The target is a Sel1 repeat family protein from Frankia canadensis.

Target sequence: MGDTDAMANLGLLLSTQWDPPDLAGARHWYERAADDGGHTGAMTNLGNLLADRWDPPDLPGARHWYERAAAVGDTDAMANLGLLLSTQWDPPDLAGARHWYERAAAVGDTDATANLGDRPRTT

Starting nanobody, numbered sequentially along the chain: DVQLVESGGGLVQAGGSLRVSCAASGRTFSIMAVGWFRQAPGKEREFVAAIKSIGGSTYYADSVKGRFTISRDSAKNTVYLQMNSLKPEDTAVYYCAAQRFGYGDLIHLPGLYRYWGQGTQVTVSS

Predicted structure:
């Protein structure tokens, strides 16, 4: 497999620095980074691309990628799941959204408690 | 949908202070990463500061570190940018922006911000 950080960075480049953005190219490289290397940041970014930037949105796809990132502890993915379920899912799944927001807060609190007035931890 | 309205801009002498505010409609604003960007005449829009939704981490451009402080009052659905020790180079239109979905530490890229305010003018006289 190639460099999965490079694949994720290429997805980011194509979706943010290209004019007009190359969303199909970004999707391709995020999928490669996620599938080939389990790149958690790419999973979250892919979910965001599918839910917020794809036309029409691919909400089942976005949910899938957020769930994979959340399973390995990505708190942004957990919060994004909460947002997806409460604001875009039809009908809204408010209980599911609450669950994921609570998970994100609990994981974030755990990370934050080790940093009482000191530098942020890097891992 | 989320709508953002900036306020608190104005004219201030160099060395002075201003606080600009970003008030939002919508119940999910408190969980969004919020950034301040600025644009001076003839220049590209540049990142100033951001506050992350989860954990409350703050980020600053090098040019404003130590002088500017971003904070959030979730009860008021408002984000503040306290600007101290202002310089003429800080003169710009200041824009509030929010990311609809979290992007981790990718808080400095305007292309990842879905919602934008109309801007508030800050002018620092020498």
């Amino acid at each position: 497999m190639g460099d999965t950080d490079a694949m994720a960075n290429l997805g980011l480049l194509l979706s943010t620095q290209w004019d007009p953005p190359d969303l199909a190219g970004a999707r391709h490289w995020y999928e490669r980074a996620a599938d080939d290397g389990g790149h958690t940041g790419a999973m979250t970014n892919l979910g965001n691309l599918l839910a917020d930037r794809w036309d029409p949105p691919d909400l089942p796809g976005a949910r899938h990628w957020y769930e994979r990132a959340a399973a390995v502890g990505d708190t942004d993915a957990m919060a994004n799941l909460g947002l997806l379920l409460s604001t875009q899912w039809d009908p809204p799944d408010l209980a599911g959204a609450r669950h994921w927001y609570e998970r994100a807060a609990a994981v974030g609190d755990t990370d934050a408690t080790a940093n009482l007035g000191d530098r942020p931890r890097t891992t | 949908d989320v709508q953002l309205v900036e306020s608190g801009g104005g004219l201030v002498q160099a060395g002075g202070s201003l606080r600009v505010s970003c008030a939002a409609s919508g119940r999910t604003f408190s969980i969004m990463a919020v950034g301040w960007f600025r644009q001076a005449p003839g220049k590209e829009r540049e990142f100033v500061a951001a506050i992350k939704s989860i954990g409350g981490s703050t980020y600053y451009a090098d040019s404003v570190k130590g002088r500017f402080t971003i904070s959030r009052d979730s009860a008021k659905n408002t984000v503040y940018l306290q600007m101290n020790s202002l310089k003429p180079e800080d003169t710009a239109v200041y824009y509030c922006a929010a990311q609809r979905f979290g992007y981790g530490d990718l808080i400095h890229l305007p292309g990842l911000y879905r919602y934008w305010g109309q801007g508030t003018q800050v002018t620092v006289s020498s």

All structures and outcomes below are model predictions, untested by experiment.

The first mutant changed the binder's tyrosine 103 to phenylalanine, glycine 104 to asparagine and leucine 106 to serine, all in the CDR3 loop. Tyr103 had rested on the target's Asn45 and Asn48, the Gly104 backbone had hydrogen-bonded to its Asp76, and Leu106 had covered its Leu12. With these swaps, the binder was predicted to grip the target worse than its parent, the starting design. It sat differently, and all the new residues only grazed the surface. Losing the backbone bond and a greasy contact probably both hurt.

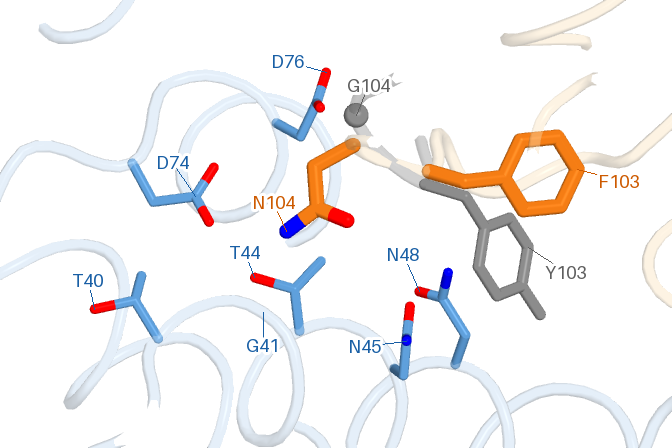
Tyrosine 103 to phenylalanine and glycine 104 to asparagine near the target's Asn45, Asn48 and Asp76, with old side chains gray, new ones orange and target residues blue. Here and below, any dashes link polar atoms that lie close in one sampled model; the text goes by what most predictions agree on, which may be fewer bonds.

The second mutant took lysine 52 to aspartate in CDR2, and phenylalanine 101 to tyrosine and glycine 102 to aspartate in CDR3. Lys52 had formed a salt bridge with the target's Asp76. Phe101 had nestled among the target's Asn48, Ala51, Asp52, Tyr66, Asn80 and Leu83, while the Gly102 backbone bonded to Asn48 and Asn80. The swaps made predicted binding far worse, and no reliable complex emerged. Bringing new negative charges toward Asp76 was a likely cause.

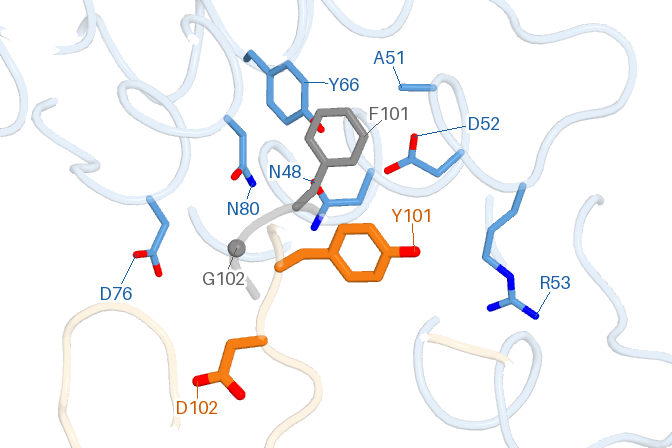
Phenylalanine 101 to tyrosine and glycine 102 to aspartate, with the target's Asn48, Asp52, Asp76 and Asn80.

The third mutant made a single CDR3 swap, leucine 109 to isoleucine, where the leucine had leaned on the target's Leu12. The binder was now expected to bind more readily, and it became the parent. Ile109 kept Leu12 and also reached the target's Thr16. Isoleucine branches closer to the backbone, which may have suited this small nonpolar patch.

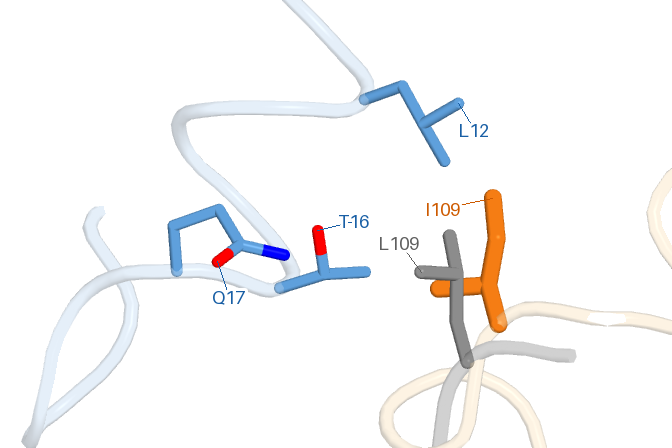
Leucine 109 to isoleucine beside the target's Leu12 and Thr16.

Next came leucine 106 to alanine, isoleucine 109 back to leucine, and glycine 111 to alanine. Leu106 and Ile109 had shared the target's Leu12, and its Thr16 had met Ile109 and, faintly, Gly111. This mutant's modelled grip was weaker than the parent's. Ala106 still touched Leu12, Leu109 touched Leu12 and Thr16, and Ala111 settled on Thr16. Phe101 even gained the target's Leu84 and Gln88, but Gly104 lost its backbone bond to Asp76. That bond may have outweighed the added packing, and reaching Thr16 was evidently not enough.

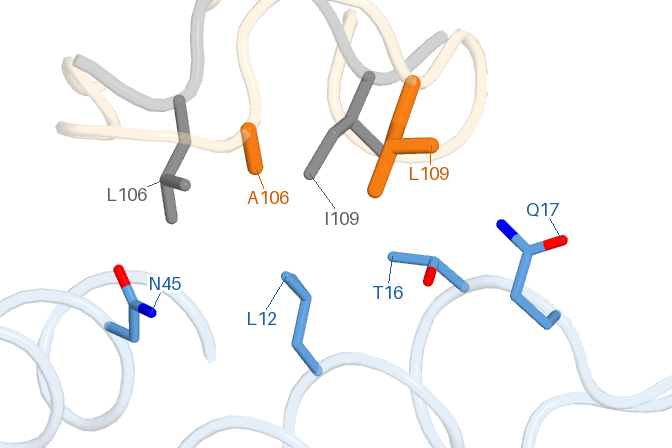
Isoleucine 109 to leucine and leucine 106 to alanine near the target's Leu12, Thr16 and Asn45.

The fifth mutant changed glycine 104 to tyrosine, leucine 112 to serine and arginine 114 to lysine. Gly104 had bonded to the target's Asp76, Leu112 had lain over its Leu12 and Thr16, and Arg114 had paired with its Asp52. Together the swaps made the nanobody bind far worse in the prediction. Lys114 preserved the salt bridge, but the binder moved, and Tyr104 lay against the target's Gly41 with its backbone bonded to Asn45 instead. Both Ser112 and Ile109 came away from the target. Position 104 may have had little room for a side chain, and serine was probably a poor cover for a nonpolar patch.

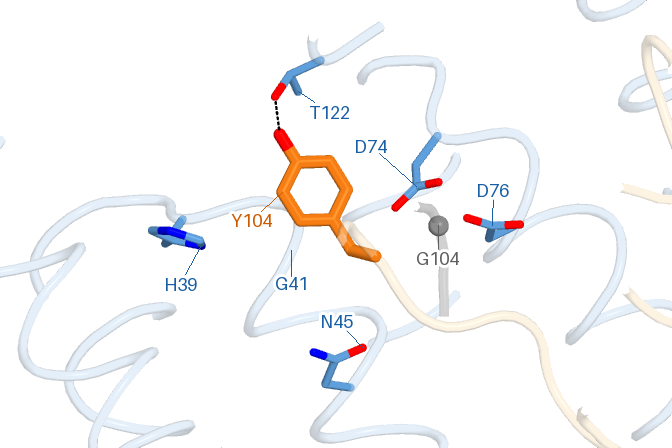
Glycine 104 to tyrosine among the target's Gly41, Asn45 and Asp76.

The sixth mutant carried serine 30 to isoleucine and methionine 32 to leucine in CDR1, plus glycine 102 to leucine. Neither CDR1 residue had made lasting contact, and Gly102 had bonded through its backbone to the target's Asn48 and Asn80. This binder was predicted to bind more readily and became the parent. In an altered orientation, Ile30 met the target's Leu83, and Leu32 its Ala79 and Leu83. Leu102 kept the backbone bonds and leaned on Asp76, while the binder's Ile54 gained the target's Tyr101 and Ala105. Ile109 lost its contacts and Leu112 left Thr16, so burying the surface around Leu83 was plausibly a good trade, although no swap could be credited alone.

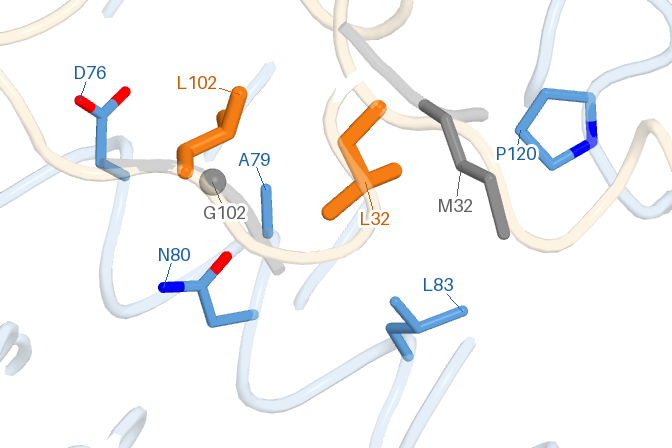
Glycine 102 to leucine and methionine 32 to leucine, with the target's Asp76, Ala79, Asn80 and Leu83.

The seventh mutant changed only the binder's phenylalanine 101 to tyrosine, in the pocket lined by the target's Asn48, Ala51, Asp52, Tyr66, Asn80 and Leu83. Its computed grip was about the same, so the parent stayed. The binder shifted, and the new ring kept those neighbors, added Leu84 and hydrogen-bonded to Gln88. A hydroxyl must shed water to make such a bond, which may explain the lack of gain.

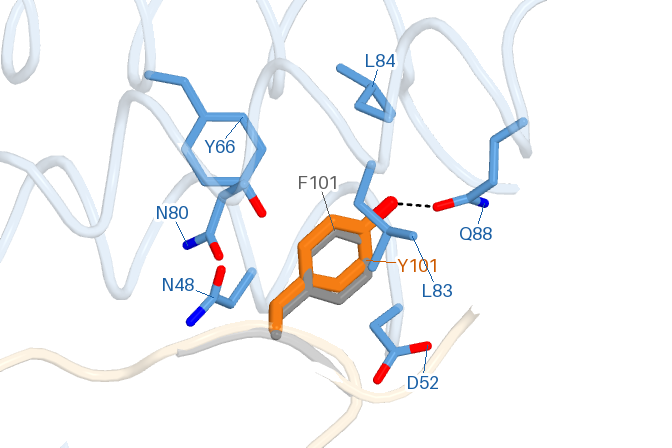
Phenylalanine 101 to tyrosine, with the target's Tyr66, Leu83, Leu84 and Gln88.

The eighth mutant combined phenylalanine 101 to tyrosine with serine 53 to threonine and arginine 114 to aspartate. Phe101 had filled the same pocket, Ser53 in CDR2 had stayed off the target, and Arg114 had bridged to the target's Asp52. These swaps made predicted binding better, and the mutant became the parent. The binder settled differently, with its Tyr101 again bonded to Gln88. Yet Thr53 made no persistent contact, and Asp114 sat near the like-charged Asp52. Since the tyrosine alone had been neutral, the contacts did not explain the gain.

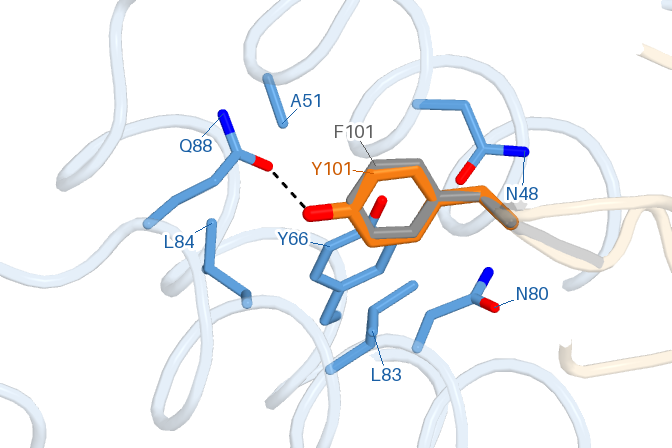
Phenylalanine 101 to tyrosine amid the target's Asn48, Tyr66, Asn80 and Gln88.

The ninth mutant took glycine 56 to methionine and serine 57 to glycine in CDR2, and leucine 102 to tyrosine. Gly56 had skimmed the target's Asp109, Ser57 had bonded to the backbone of its Gly108, and Leu102 had engaged its Asn48, Asn80 and Asp76. The binder was now expected to bind far less readily, and it could not be placed with confidence. Glycine had no hydroxyl to offer Gly108, and tyrosine may have been too bulky at 102.

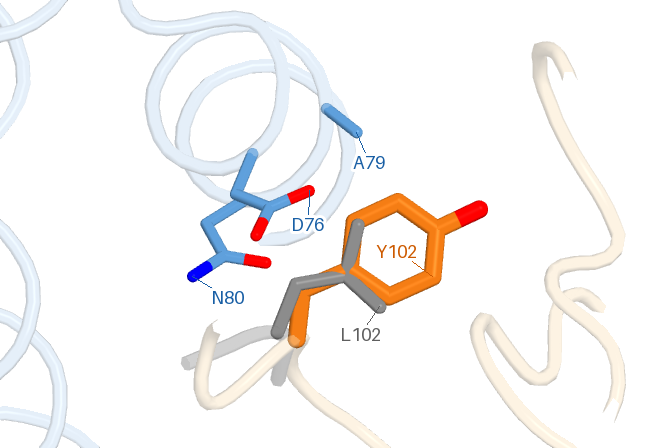
Leucine 102 to tyrosine near the target's Asp76, Ala79 and Asn80.

In the tenth mutant, glycine 55 went to aspartate, tyrosine 101 to phenylalanine and leucine 102 to tyrosine. Gly55 had brushed the target's Ala105, Gly108 and Asp109, the binder's Tyr101 had filled the pocket, and Leu102 had lain against the target's Asp76. The predicted grip was far weaker, with no dependable binding mode. Phenylalanine had served well before, so repulsion from Asp109 or crowding at 102 seemed likelier causes.

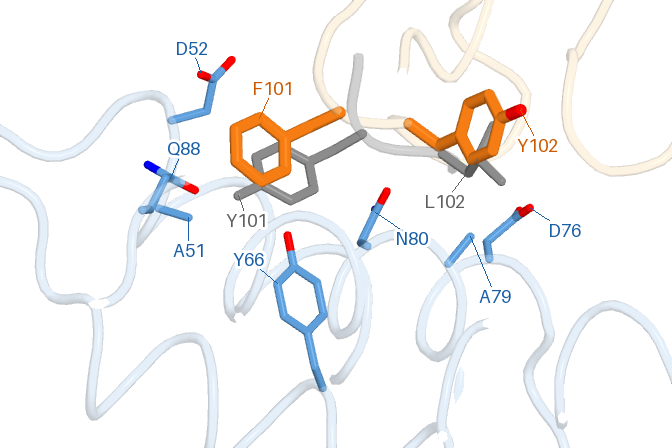
Tyrosine 101 to phenylalanine and leucine 102 to tyrosine, with the target's Tyr66, Asp76, Asn80 and Gln88.

The eleventh mutant changed isoleucine 31 to arginine, leucine 32 to methionine and tyrosine 101 to phenylalanine. Ile31 had been clear of the target, Leu32 had covered its Ala79 and Leu83, and the tyrosine had reached through the pocket to its Gln88. The swaps made modelled binding far worse. Arg31 found no partner, Met32 made only glancing contact, and Phe101 lacked the Tyr66 and Gln88 contacts. The binder's Phe29 also left the target's Thr87, suggesting that CDR1 had loosened.

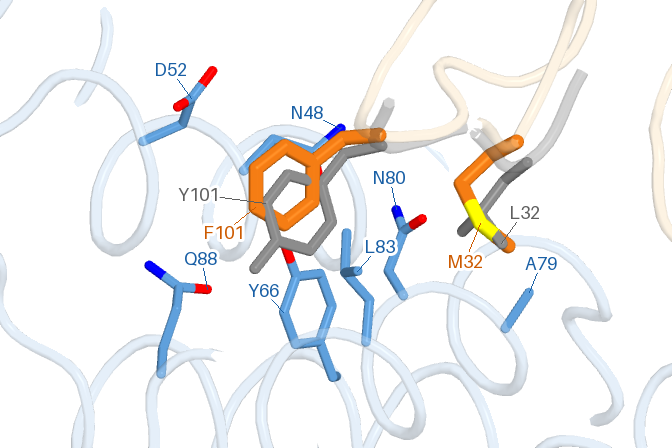
Tyrosine 101 to phenylalanine and leucine 32 to methionine, with the target's Tyr66, Ala79, Leu83 and Gln88.

The twelfth mutant had isoleucine 30 to alanine, leucine 32 to phenylalanine and serine 57 to isoleucine. Ile30 and Leu32 had shared the target's Leu83, Leu32 had also touched its Ala79, and Ser57 had bonded to its Gly108. This binder was predicted to bind far less readily. Ala30 scarcely reached Leu83, and Ile57 could not make the hydrogen bond. Phe32 kept leucine's contacts and added the target's Tyr101, but the binder's Ile54 lost that residue and Phe29 lost Thr87. The larger ring may have displaced its neighbors.

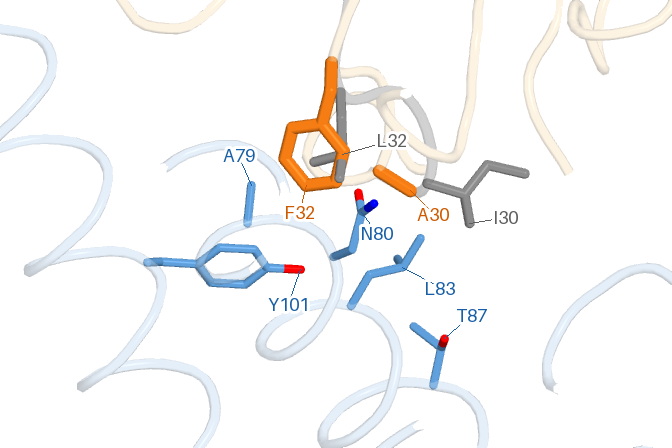
Leucine 32 to phenylalanine and isoleucine 30 to alanine, with the target's Ala79, Leu83, Thr87 and Tyr101.

The thirteenth mutant changed tyrosine 101 to glutamate, tyrosine 103 to serine and leucine 106 to valine. The old residues had occupied the pocket and touched the target's Asn48 and Leu12, respectively. The computed grip fell sharply, and no trustworthy complex was found. Glutamate would have put a charge in a ring-shaped space beside the target's Asp52, probably a costly mismatch.

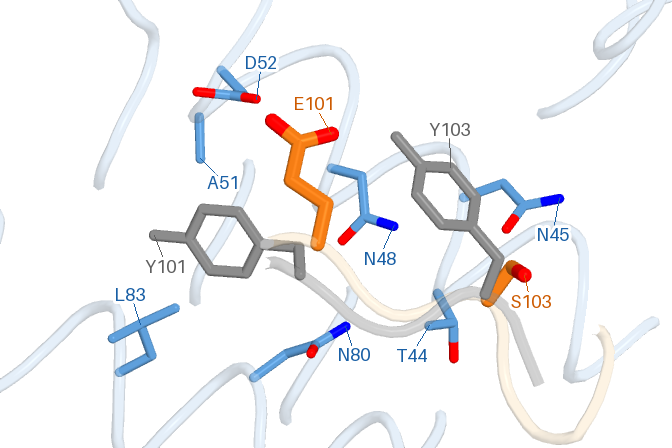
Tyrosine 101 to glutamate and tyrosine 103 to serine, overlaid on the parent's pose near the target's Asn48, Asp52 and Leu83.

The fourteenth mutant took serine 57 to glutamate, leucine 102 to isoleucine and tyrosine 103 to phenylalanine. Ser57 had bonded to the target's Gly108, Leu102 had engaged its Asn48, Asn80 and Asp76, and Tyr103 had rested on Asn48. These swaps made the binder far worse in predicted binding. Ile102 and Phe103 kept those contacts, but the nanobody moved, Glu57 touched nothing consistently, and Phe29 left the target's Thr87. The lost serine bond was a plausible, though unisolated, cause.

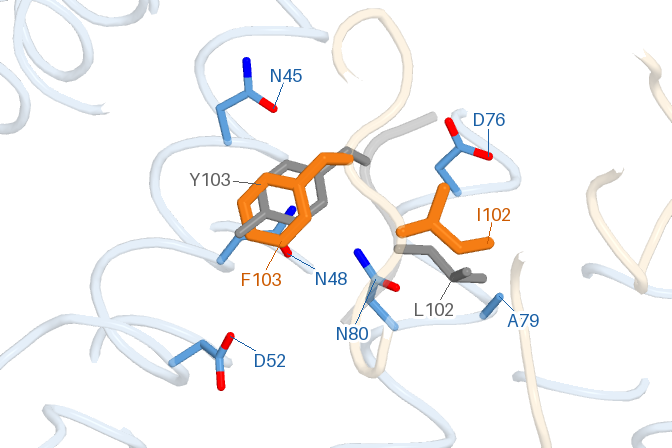
Leucine 102 to isoleucine and tyrosine 103 to phenylalanine, with the target's Asn48, Asp76 and Asn80.

The fifteenth mutant changed valine 34 to threonine, at a CDR1 position that had not engaged the target. The binder was expected to bind about as before, and the parent was kept. Thr34 also stayed away, although Ile54 regained a contact with the target's Ala79. A similarly shaped side chain outside the interface probably had little to disturb.

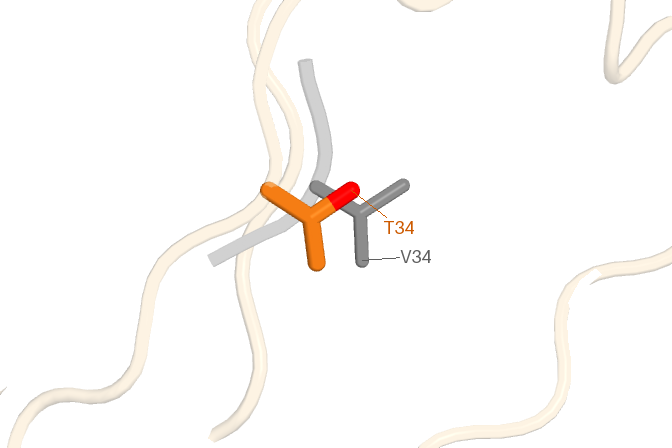
Valine 34 to threonine, with no target residue close enough to draw.

The sixteenth mutant carried lysine 52 to aspartate, tyrosine 101 to glycine and tyrosine 103 to glutamine. Lys52 had paired with the target's Asp76, and the tyrosines had filled the pocket and touched its Asn48. The predicted grip was far worse, and the binder's position was uncertain. Emptying the pocket and turning a salt bridge into repulsion could each have been responsible.

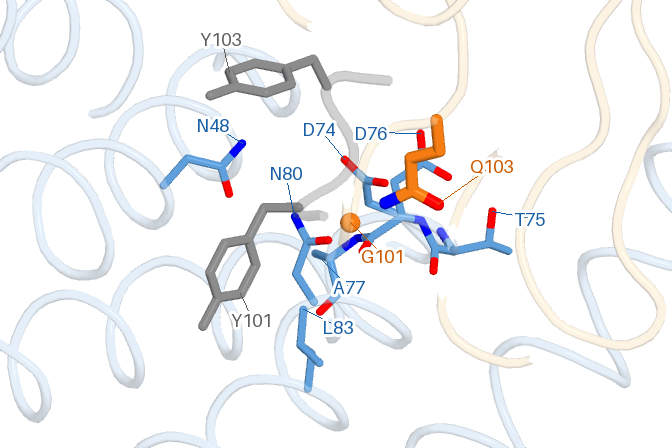
Tyrosine 101 to glycine and tyrosine 103 to glutamine, overlaid on the parent's pose near the target's Asn48, Asp76 and Asn80.

The seventeenth mutant changed serine 57 to glycine, tyrosine 59 to phenylalanine and tyrosine 101 to aspartate. Ser57 had bonded to the target's Gly108, Tyr59 had grazed its Asn115, and the binder's Tyr101 had held the pocket. The swaps made computed binding far worse, again without a credible complex. As with glutamate, an acid probably could not stand in for the ring, and the serine's hydroxyl was gone too.

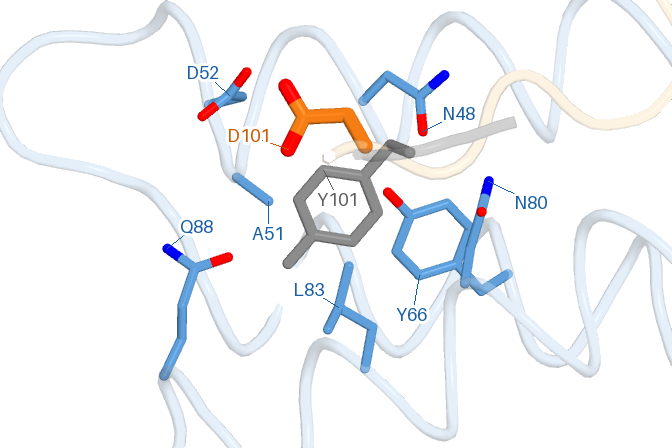
Tyrosine 101 to aspartate, overlaid on the parent's pose among the target's Asp52, Tyr66, Leu83 and Gln88.

The best design was therefore the eighth mutant, confidently modelled and predicted to bind far better than the start. It carried Ile30, Leu32, Thr53, Tyr101, Leu102, Ile109 and Asp114.

Final sequence: DVQLVESGGGLVQAGGSLRVSCAASGRTFIILAVGWFRQAPGKEREFVAAIKTIGGSTYYADSVKGRFTISRDSAKNTVYLQMNSLKPEDTAVYYCAAQRYLYGDLIHIPGLYDYWGQGTQVTVSS

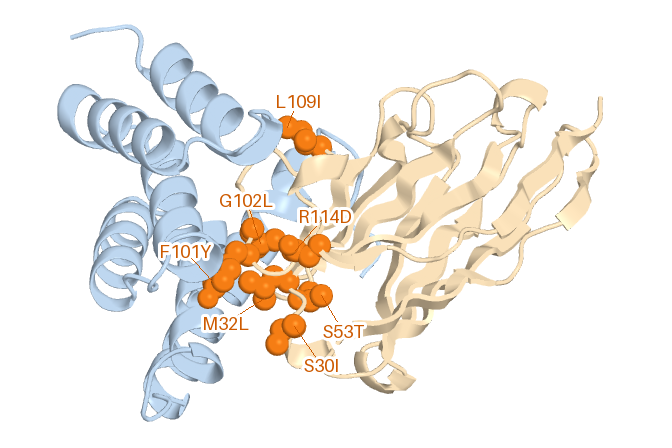
The final complex, with the target pale blue, the binder pale orange and side chains that differ from the start as orange spheres.

The predictions favored an aromatic ring, phenylalanine or tyrosine, at binder position 101, in the pocket between the target's Asn48, Tyr66 and Leu83. Beside it, they favored leucine at 102 with its backbone bonded to the target's Asn48 and Asn80, tyrosine at 103 against Asn48, and Gly104 and Lys52 holding Asp76. Medium-sized nonpolar residues suited the surrounding surface: binder positions 30 and 32 over the target's Leu83, 54 by its Tyr101 and Ala105, and 106 on its Leu12. The binder's Phe29 on Thr87 and Ser57 bonded to Gly108 secured the edges, while the salt bridge from position 114 appeared dispensable.

The models disfavored mutants with acids at binder positions 52, 55, 101 or 102, glycine at 101, tyrosine at 102, a side chain at 104, or no serine at 57. Those swaps all came in combinations, so each warning remained an inference.